# Replacements in a minibinder against a YdhG-like protein

The target was a YdhG-like domain-containing protein from Bacteroidota.

Target sequence: MATSTKRPSPYGPRKFASIDDYHSSFEGDVRKILDQMRAAIRQAAPKATEVISYNMPAFKGNKNLVYYAANKEHLGFYPTPLPEDIFGKDLEGYQRSKGAIQFPYSKPFPVALVKKIVSYRVKMDAAATEVKPAKSVSKSAKRKTATKKKTAVKSKSRR

Starting binder: SVQLTEEEYDAVEAGFTKLYNELEAKAKEIDDDEYERLLEKAFEKRYESLEKLYEKKEEEANQ

Predicted structure:
């Protein structure tokens, strides 16, 4: 925990309207790294939509693929849990947990690694959509359409 | 318009960090879908905490 190295602070805007708005709150090295992150994601996920989710930048395919946010000493990157057998070696030099990676502002931003991660997320997002059951409708159809009549019961039986 | 102080932002961030660390402490016991769901809940709680602070400061500014 270094002392405050935020520059500039995002304490002004209550809610960011867009990724452009978010990035505009920062200058210098932080802004540069944010711009690099955005560009890397656009290259790896050209069909993803830019959104603000939970007041931080996110990119959405069928569901949100990745989030990122500027912290005091690092850019936080949240790509969802990544498989160790594919990414473990690539991530050895970074502080990370199951679903978060810290990119320190003091180190070069790893564009190629970010692209590899985002491409993986795009692939998984597309595959999850294809595997959906042809129909889950049986649960919906018998939704509670049935429950209705029945359990409220008292009125029906006792008359 | 009202602004949060750095101390107010830092307090919200500390709350998020606590939730994140609690999630990581159980990460090996839960599957990836559950991990992602809990992480998104932590994001949501951080956002709600910020919104509550803004609402409170706006009410105070209108007094």
């Amino acid at each position: 925990m270094a002392t405050s190295t935020k520059r500039p602070s995002p304490y002004g805007p209550r809610k960011f309207a867009s990724i452009d708005d978010y990035h505009s709150s920062f200058e210098g090295d932080v802004r540069k790294i944010l711009d690099q992150m955005r560009a890397a994601i656009r290259q790896a996920a050209p069909k993803a939509t830019e959104v603000i989710s939970y007041n931080m930048p996110a990119f959405k395919g069928n569901k949100n693929l990745v989030y990122y946010a500027a912290n005091k000493e690092h850019l936080g990157f949240y790509p969802t849990p990544l498989p160790e057998d594919i990414f473990g070696k690539d991530l050895e030099g970074y502080q990370r947990s199951k679903g978060a990676i810290q990119f320190p502002y003091s180190k070069p931003f790893p564009v190629a690694l970010v692209k590899k991660i985002v491409s993986y997320r795009v692939k998984m997002d597309a595959a999850a959509t294809e595997v959906k059951p042809a129909k889950s409708v049986s649960k919906s159809a018998k939704r509670k359409t049935a429950t209705k009549k029945k359990t409220a019961v008292k009125s029906k039986s006792r008359r | 318009s009202v602004q949060l102080t750095e101390e107010e932002y830092d307090a919200v961030e500390a709350g998020f960090t606590k939730l994140y660390n609690e999630l990581e402490a159980k990460a090996k016991e839960i599957d990836d879908d559950e991990y992602e769901r809990l992480l998104e809940k932590a994001f949501e709680k951080r956002y709600e905490s910020l919104e509550k602070l803004y609402e409170k400061k706006e009410e105070e500014a209108n007094q």

All structures and binding effects here came from computation, not measurement.

## Helix 2 and the preceding loop

The first mutant changed binder glutamate 44 to arginine and leucine 50 to tyrosine, both in helix 2. Glu44 had rested against target Tyr54, while Leu50 had no lasting contact. The pair was predicted to be beneficial, and this mutant became the incumbent. Arg44 still met target Tyr54 and Tyr50 found no steady partner, but the binder shifted, bringing its Glu36 against target Thr80. Better seating may explain the gain, though neither replacement could be credited alone.

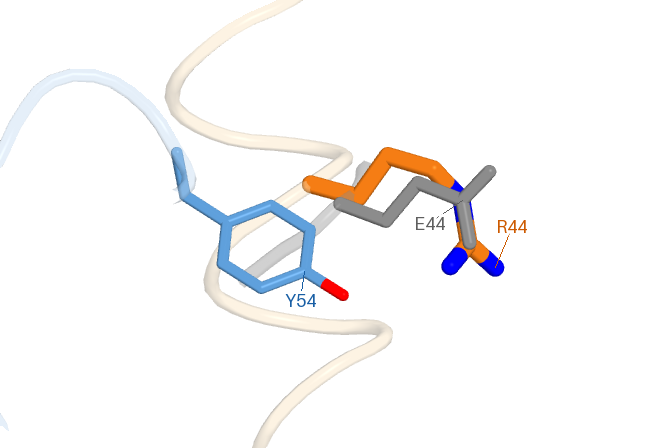
Glutamate 44 (gray) to arginine (orange), beside target Tyr54 (blue). Each close-up shows one of several predicted models, with close polar atoms joined by dashes; a bond that most other predictions lack is treated as absent in the text.

Aspartate 32 to phenylalanine replaced a residue that lay against target Pro81 and formed a salt bridge with Lys98. A large loss was predicted, and the incumbent stayed. The mutant could not be placed reliably, perhaps because a bulky, uncharged ring could not stand in for the charge pair.

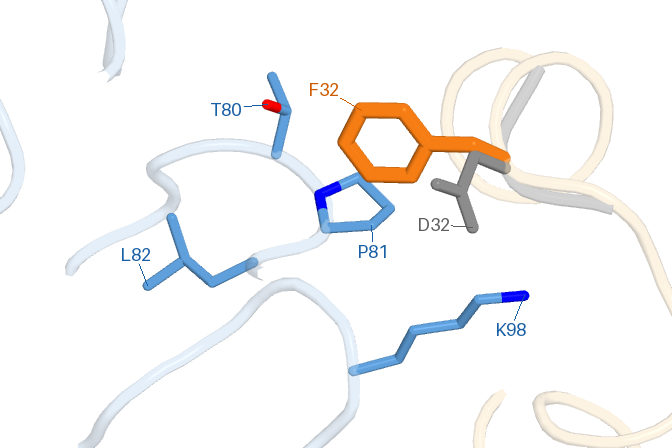
Aspartate 32 to phenylalanine, overlaid on the earlier pose near target Pro81 and Lys98.

Tyrosine 47 to glutamate exchanged a ring that touched target Tyr54 and Asn55. It was predicted to improve binding and was carried forward. Glu47 kept both contacts, while binder Glu40 gained a hydrogen bond to target Tyr54 and binder Tyr9 left target Tyr11. A slimmer polar side chain possibly let the helix settle better.

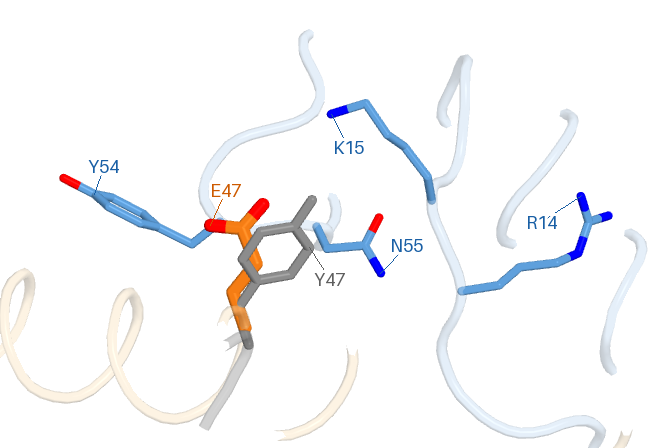
Tyrosine 47 to glutamate, with target Tyr54 and Asn55.

Aspartate 32 to phenylalanine was next combined with glutamate 40 to valine. Asp32 had engaged target Pro81 and Lys98, and Glu40 had hydrogen-bonded to target Tyr54 and Tyr67. The combination was expected to hurt greatly and was dropped. Again no dependable pose emerged; since Phe32 alone had done the same, the valine's effect remained unknown.

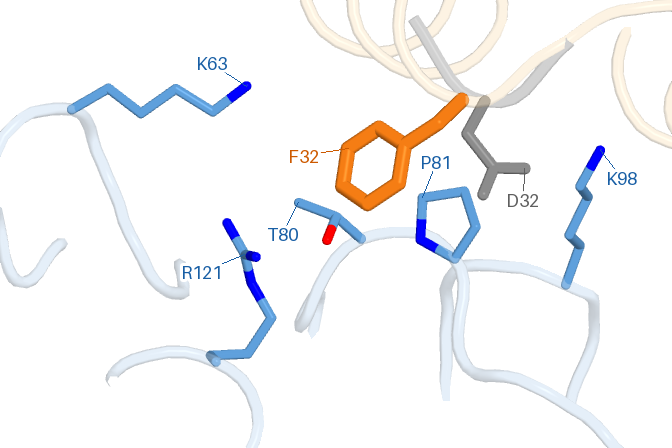
Aspartate 32 to phenylalanine, overlaid on the earlier pose near target Thr80, Pro81 and Lys98.

Arginine 46 to glutamine altered a residue that only grazed target Met56, Asn71 and Tyr78. A predicted loss ruled it out. Gln46 had no stable contact, helix 1 picked up new ones, and binder Glu36 lost its salt bridge to target Lys63. The long arginine may have helped position the binder, but the contacts gave no clear explanation.

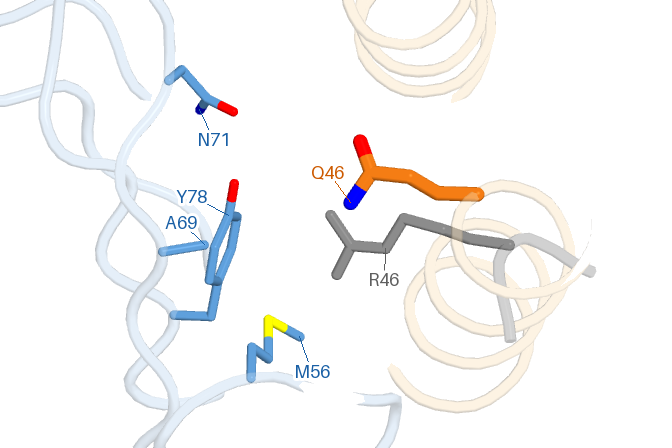
Arginine 46 to glutamine, with target Met56, Asn71 and Tyr78.

In the loop, isoleucine 30 to threonine accompanied aspartate 31 to tryptophan. The Ile30 backbone had hydrogen-bonded to target Lys98, which Asp31 brushed. Predicted to be strongly deleterious, the pair was discarded. Neither new residue held the target, and binder Tyr20 and Ala27 lost their respective hydrogen bonds to target Ser97 and Lys98. Either replacement could have disturbed the loop's fit.

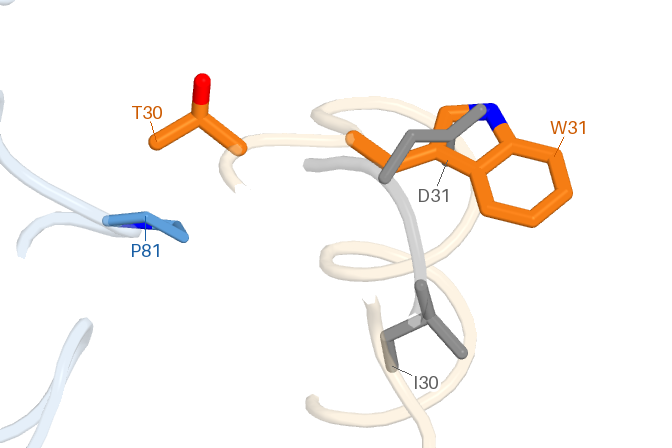
Isoleucine 30 to threonine and aspartate 31 to tryptophan, with target Pro81.

## The face against the target's tyrosines

Glutamate 36 to glutamine neutralized a residue that paired with target Lys63 and leaned on Thr80 and Pro81. The result was a predicted gain, and Gln36 joined the incumbent. It kept the packing without the salt bridge, while a few helix 1 contacts disappeared. The contacts did not explain the gain, although an amide may cost less to shield from water than a carboxylate.

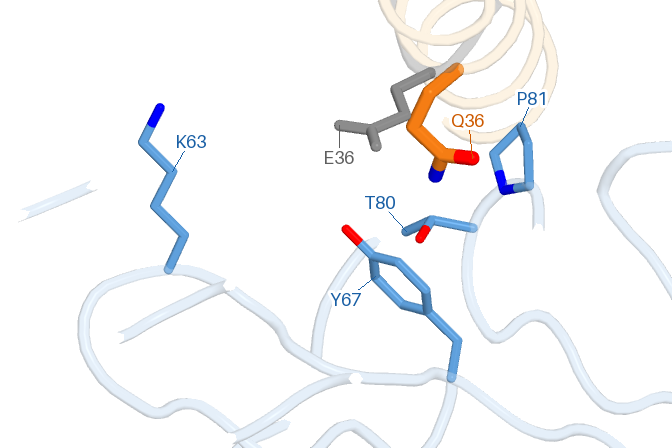
Glutamate 36 to glutamine, with target Lys63, Thr80 and Pro81.

Phenylalanine 43 to tyrosine came with glutamate 47 to aspartate. Phe43 had nestled among target Tyr54, Met56 and Tyr78, and Glu47 against target Tyr54 and Asn55. The mutant was predicted to impair binding severely and was set aside. Tyr43 kept the same neighbours, but Asp47 no longer reached Asn55. A hydroxyl in hydrophobic surroundings, the shorter acid, or both could have been responsible.

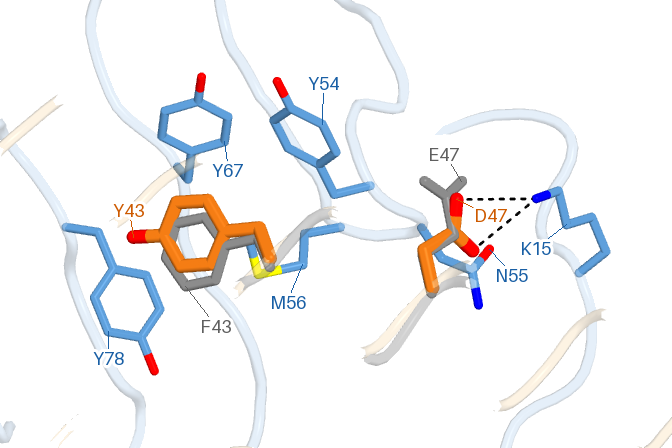
Phenylalanine 43 to tyrosine and glutamate 47 to aspartate, with target Tyr54, Asn55, Met56 and Tyr78.

Glutamate 40 to aspartate shortened a side chain that lay along target Tyr54 and hydrogen-bonded to Tyr67. The predicted loss was large, so Glu40 stayed. Aspartate retained the packing but not the hydrogen bond, suggesting that the charge was of little use without sufficient reach.

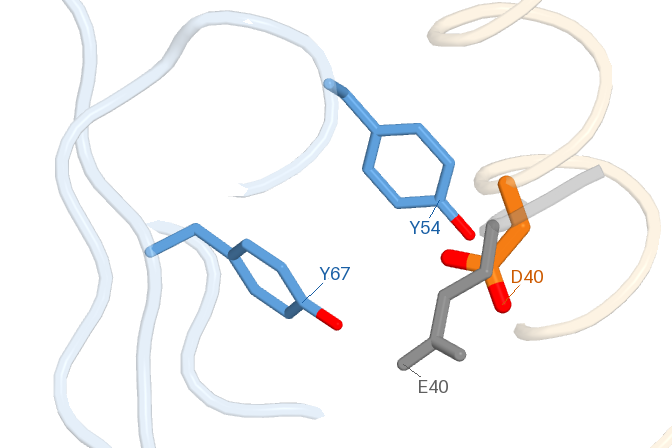
Glutamate 40 to aspartate, with target Tyr54 and Tyr67.

Tyrosine 35 to glutamine was paired with glutamate 40 to phenylalanine. Tyr35 had covered target Lys98 and Gly99, hydrogen-bonding to Ser97 and the Gly99 backbone; Glu40 had held target Tyr54 and Tyr67. This mutant was expected to hurt considerably and was not kept. Gln35 only skimmed Lys98, which lost its bonds to the binder backbone, and Phe40 touched both tyrosines without a hydrogen bond. Polar anchoring probably suffered at both sites.

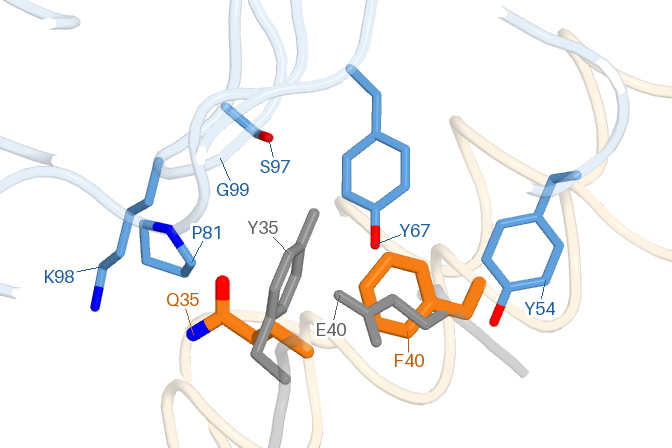
Tyrosine 35 to glutamine and glutamate 40 to phenylalanine, with target Tyr54, Tyr67 and Ser97 through Gly99.

## The flanks and middle of the interface

Glutamate 24 to aspartate, in helix 1, came with binder tyrosine 54 to glycine, in helix 2. Glu24 had touched target Ser97; the tyrosine had lain against target Pro13 and Arg14 and hydrogen-bonded to the Gly12 backbone. The pair was predicted to be neutral, leaving the incumbent in place. Asp24 kept its contact, while Gly54 scarcely reached Pro13. New packing, including binder Val2 and Leu4 against that proline, may have compensated.

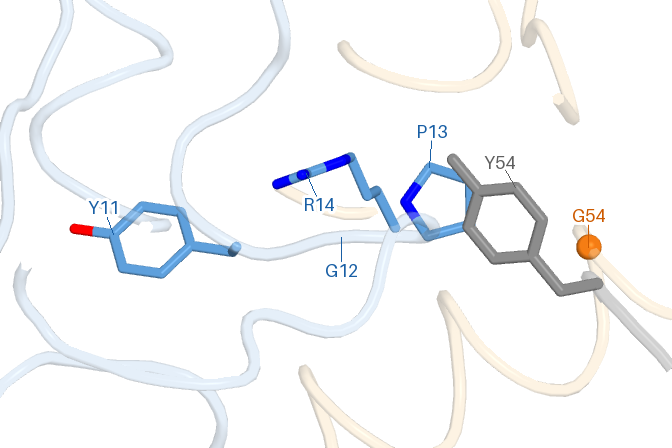
Binder tyrosine 54 to glycine, with target Tyr11 through Arg14.

Arginine 44 to proline changed a mid-helix residue resting on target Tyr54. A large predicted loss excluded it. Pro44 still touched that tyrosine, but binder Glu47 no longer did. Proline lacks a backbone amide hydrogen and probably distorted the helix.

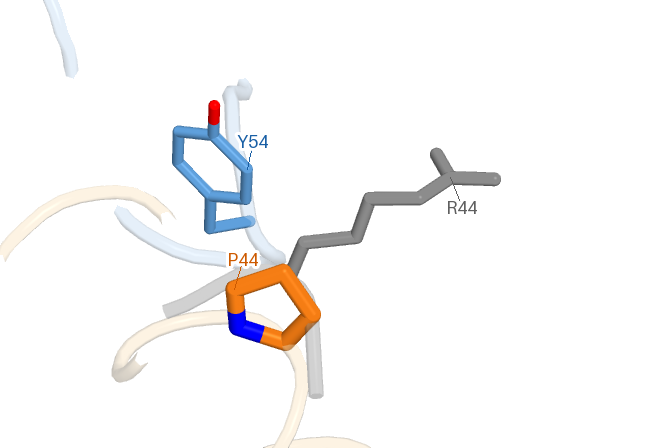
Arginine 44 to proline, with target Tyr54.

Aspartate 31 to glutamate was tried with phenylalanine 43 to isoleucine. Asp31 had grazed target Lys98, whereas Phe43 sat among target Tyr54, Met56 and Tyr78. The mutant was predicted to be highly deleterious and was rejected. It had no convincing placement. Losing the central ring seemed the likelier cause, though the replacements were not separated.

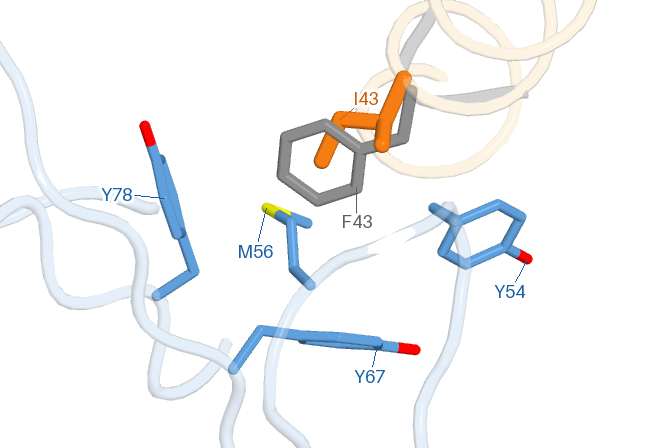
Phenylalanine 43 to isoleucine, overlaid on the earlier pose near target Tyr54, Met56 and Tyr78.

Arginine 44 to glutamate and tyrosine 50 to leucine restored two starting residues. Arg44 had contacted target Tyr54, and Tyr50 by now touched target Pro13. The reversal was predicted to impair binding and was not adopted. The binder sat differently, with Glu44 at target Lys98 and Leu50 at target Pro81, suggesting that Arg44, Tyr50 or both favored the incumbent's orientation.

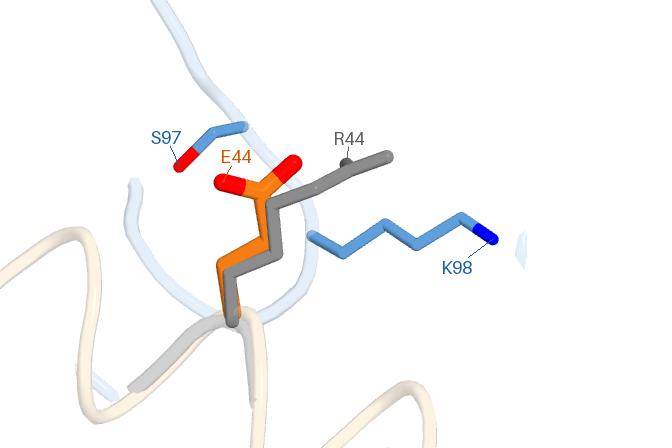
Arginine 44 to glutamate, with the old binder overlaid on the new pose near target Ser97 and Lys98.

## Helix 1 and the acids of helix 2

Tyrosine 9 to glutamate replaced a helix 1 ring lying against target Arg7 and Gly12. Little change was predicted, and Tyr9 stayed. Glu9 met target Ser9 instead, while binder Glu13 and Tyr50 reached target Tyr11. This edge apparently accepted alternative contacts.

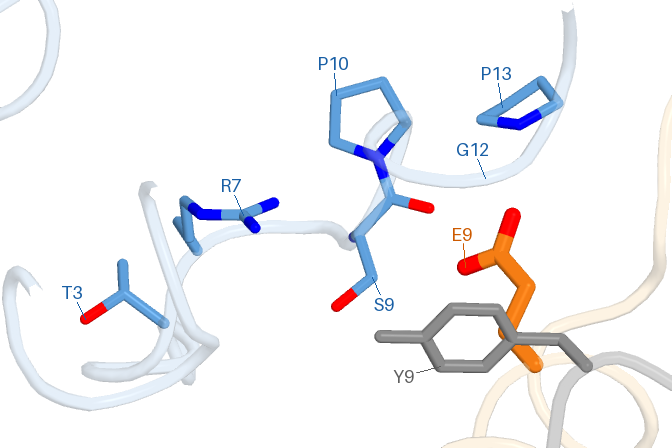
Tyrosine 9 to glutamate, with target Arg7, Ser9 and Gly12.

Glutamate 40 to methionine revisited the partner of target Tyr54 and Tyr67. It was expected to hurt and was left behind. Methionine lay against both rings without the hydrogen bond. Its predicted loss was smaller than aspartate's, suggesting that both length and a hydrogen-bond acceptor mattered.

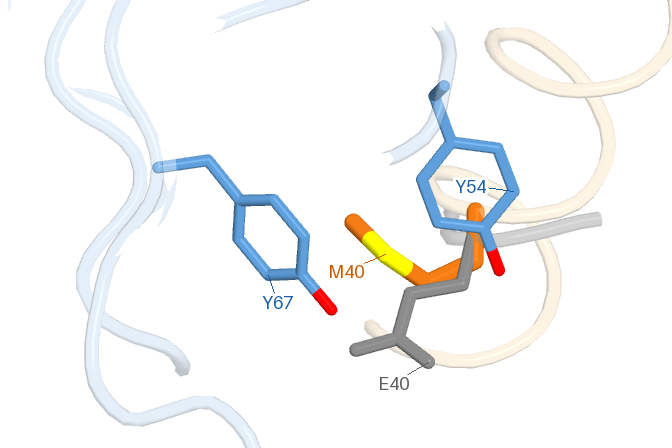
Glutamate 40 to methionine, with target Tyr54 and Tyr67.

Aspartate 10 to glutamate lengthened a helix 1 residue in marginal contact with target Arg7. The replacement was predicted to be neutral and was not retained. Glu10 formed a salt bridge with target Lys72, perhaps too exposed to water to contribute much.

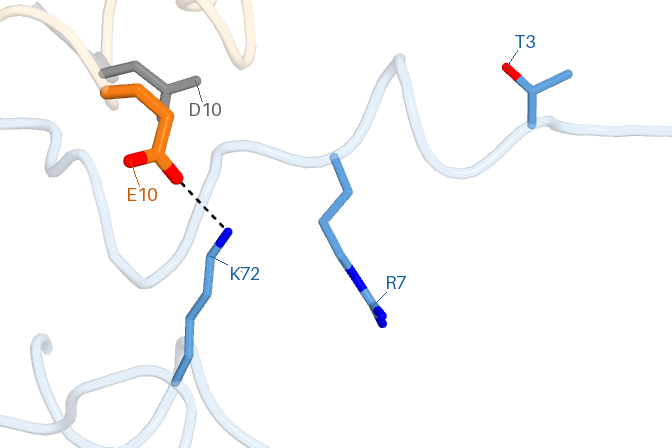
Aspartate 10 to glutamate, with target Arg7 and Lys72.

Aspartate 32 to glutamine put an amide where the acid had met target Pro81 and Lys98. Binding was predicted to be greatly impaired, and the incumbent stood. The binder took another pose, with Gln32 against target Pro13. Phenylalanine and glutamine both lacked the charge and added bulk, so a compact acid probably anchored this end.

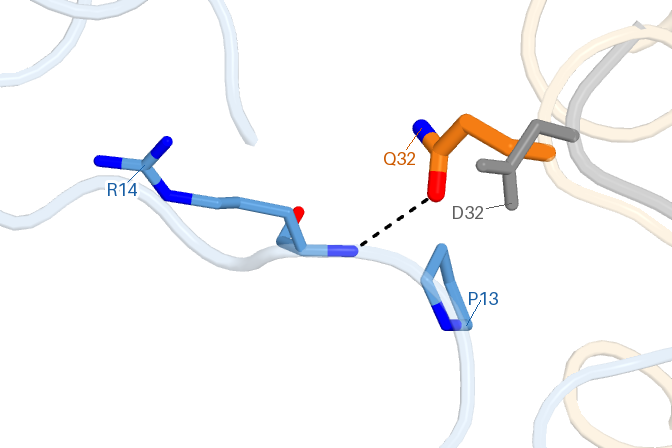
Aspartate 32 to glutamine, with the old binder overlaid on the new pose near target Pro13 and Arg14.

## The whole interface

The best design carried glutamate 36 to glutamine, glutamate 44 to arginine, tyrosine 47 to glutamate and leucine 50 to tyrosine. It showed a large predicted gain over the start, with a confidently modelled interface.

Final binder: SVQLTEEEYDAVEAGFTKLYNELEAKAKEIDDDEYQRLLEKAFRKREESYEKLYEKKEEEANQ

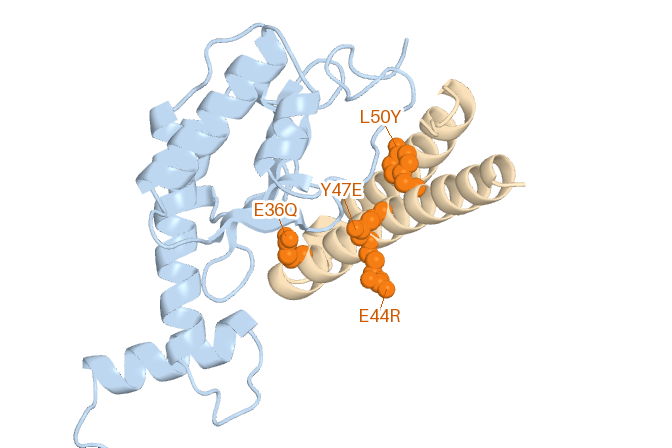
The final complex, with the target pale blue, the binder pale orange and side chains differing from the start as orange spheres.

The predictions favored a binder carried by helix 2: a short acid at 32 for target Lys98, a neutral amide at 36 beside target Thr80 and Pro81, and a glutamate at 40 long enough to hydrogen-bond to target Tyr67. They preferred glutamate to tyrosine at 47, against target Tyr54 and Asn55. Paired replacements gave less direct support to Tyr35 along the target's Ser97 to Gly99 loop, Phe43 in the hydrophobic patch around target Met56, and Arg44 together with Tyr50.

Binder positions 9, 10, 24 and 54 tolerated the changes tried. The predictions argued against larger neutral residues at 32, shorter or nonpolar ones at 40, glutamine at 46, proline within helix 2, and the Thr30 and Trp31 combination in the loop facing target Lys98.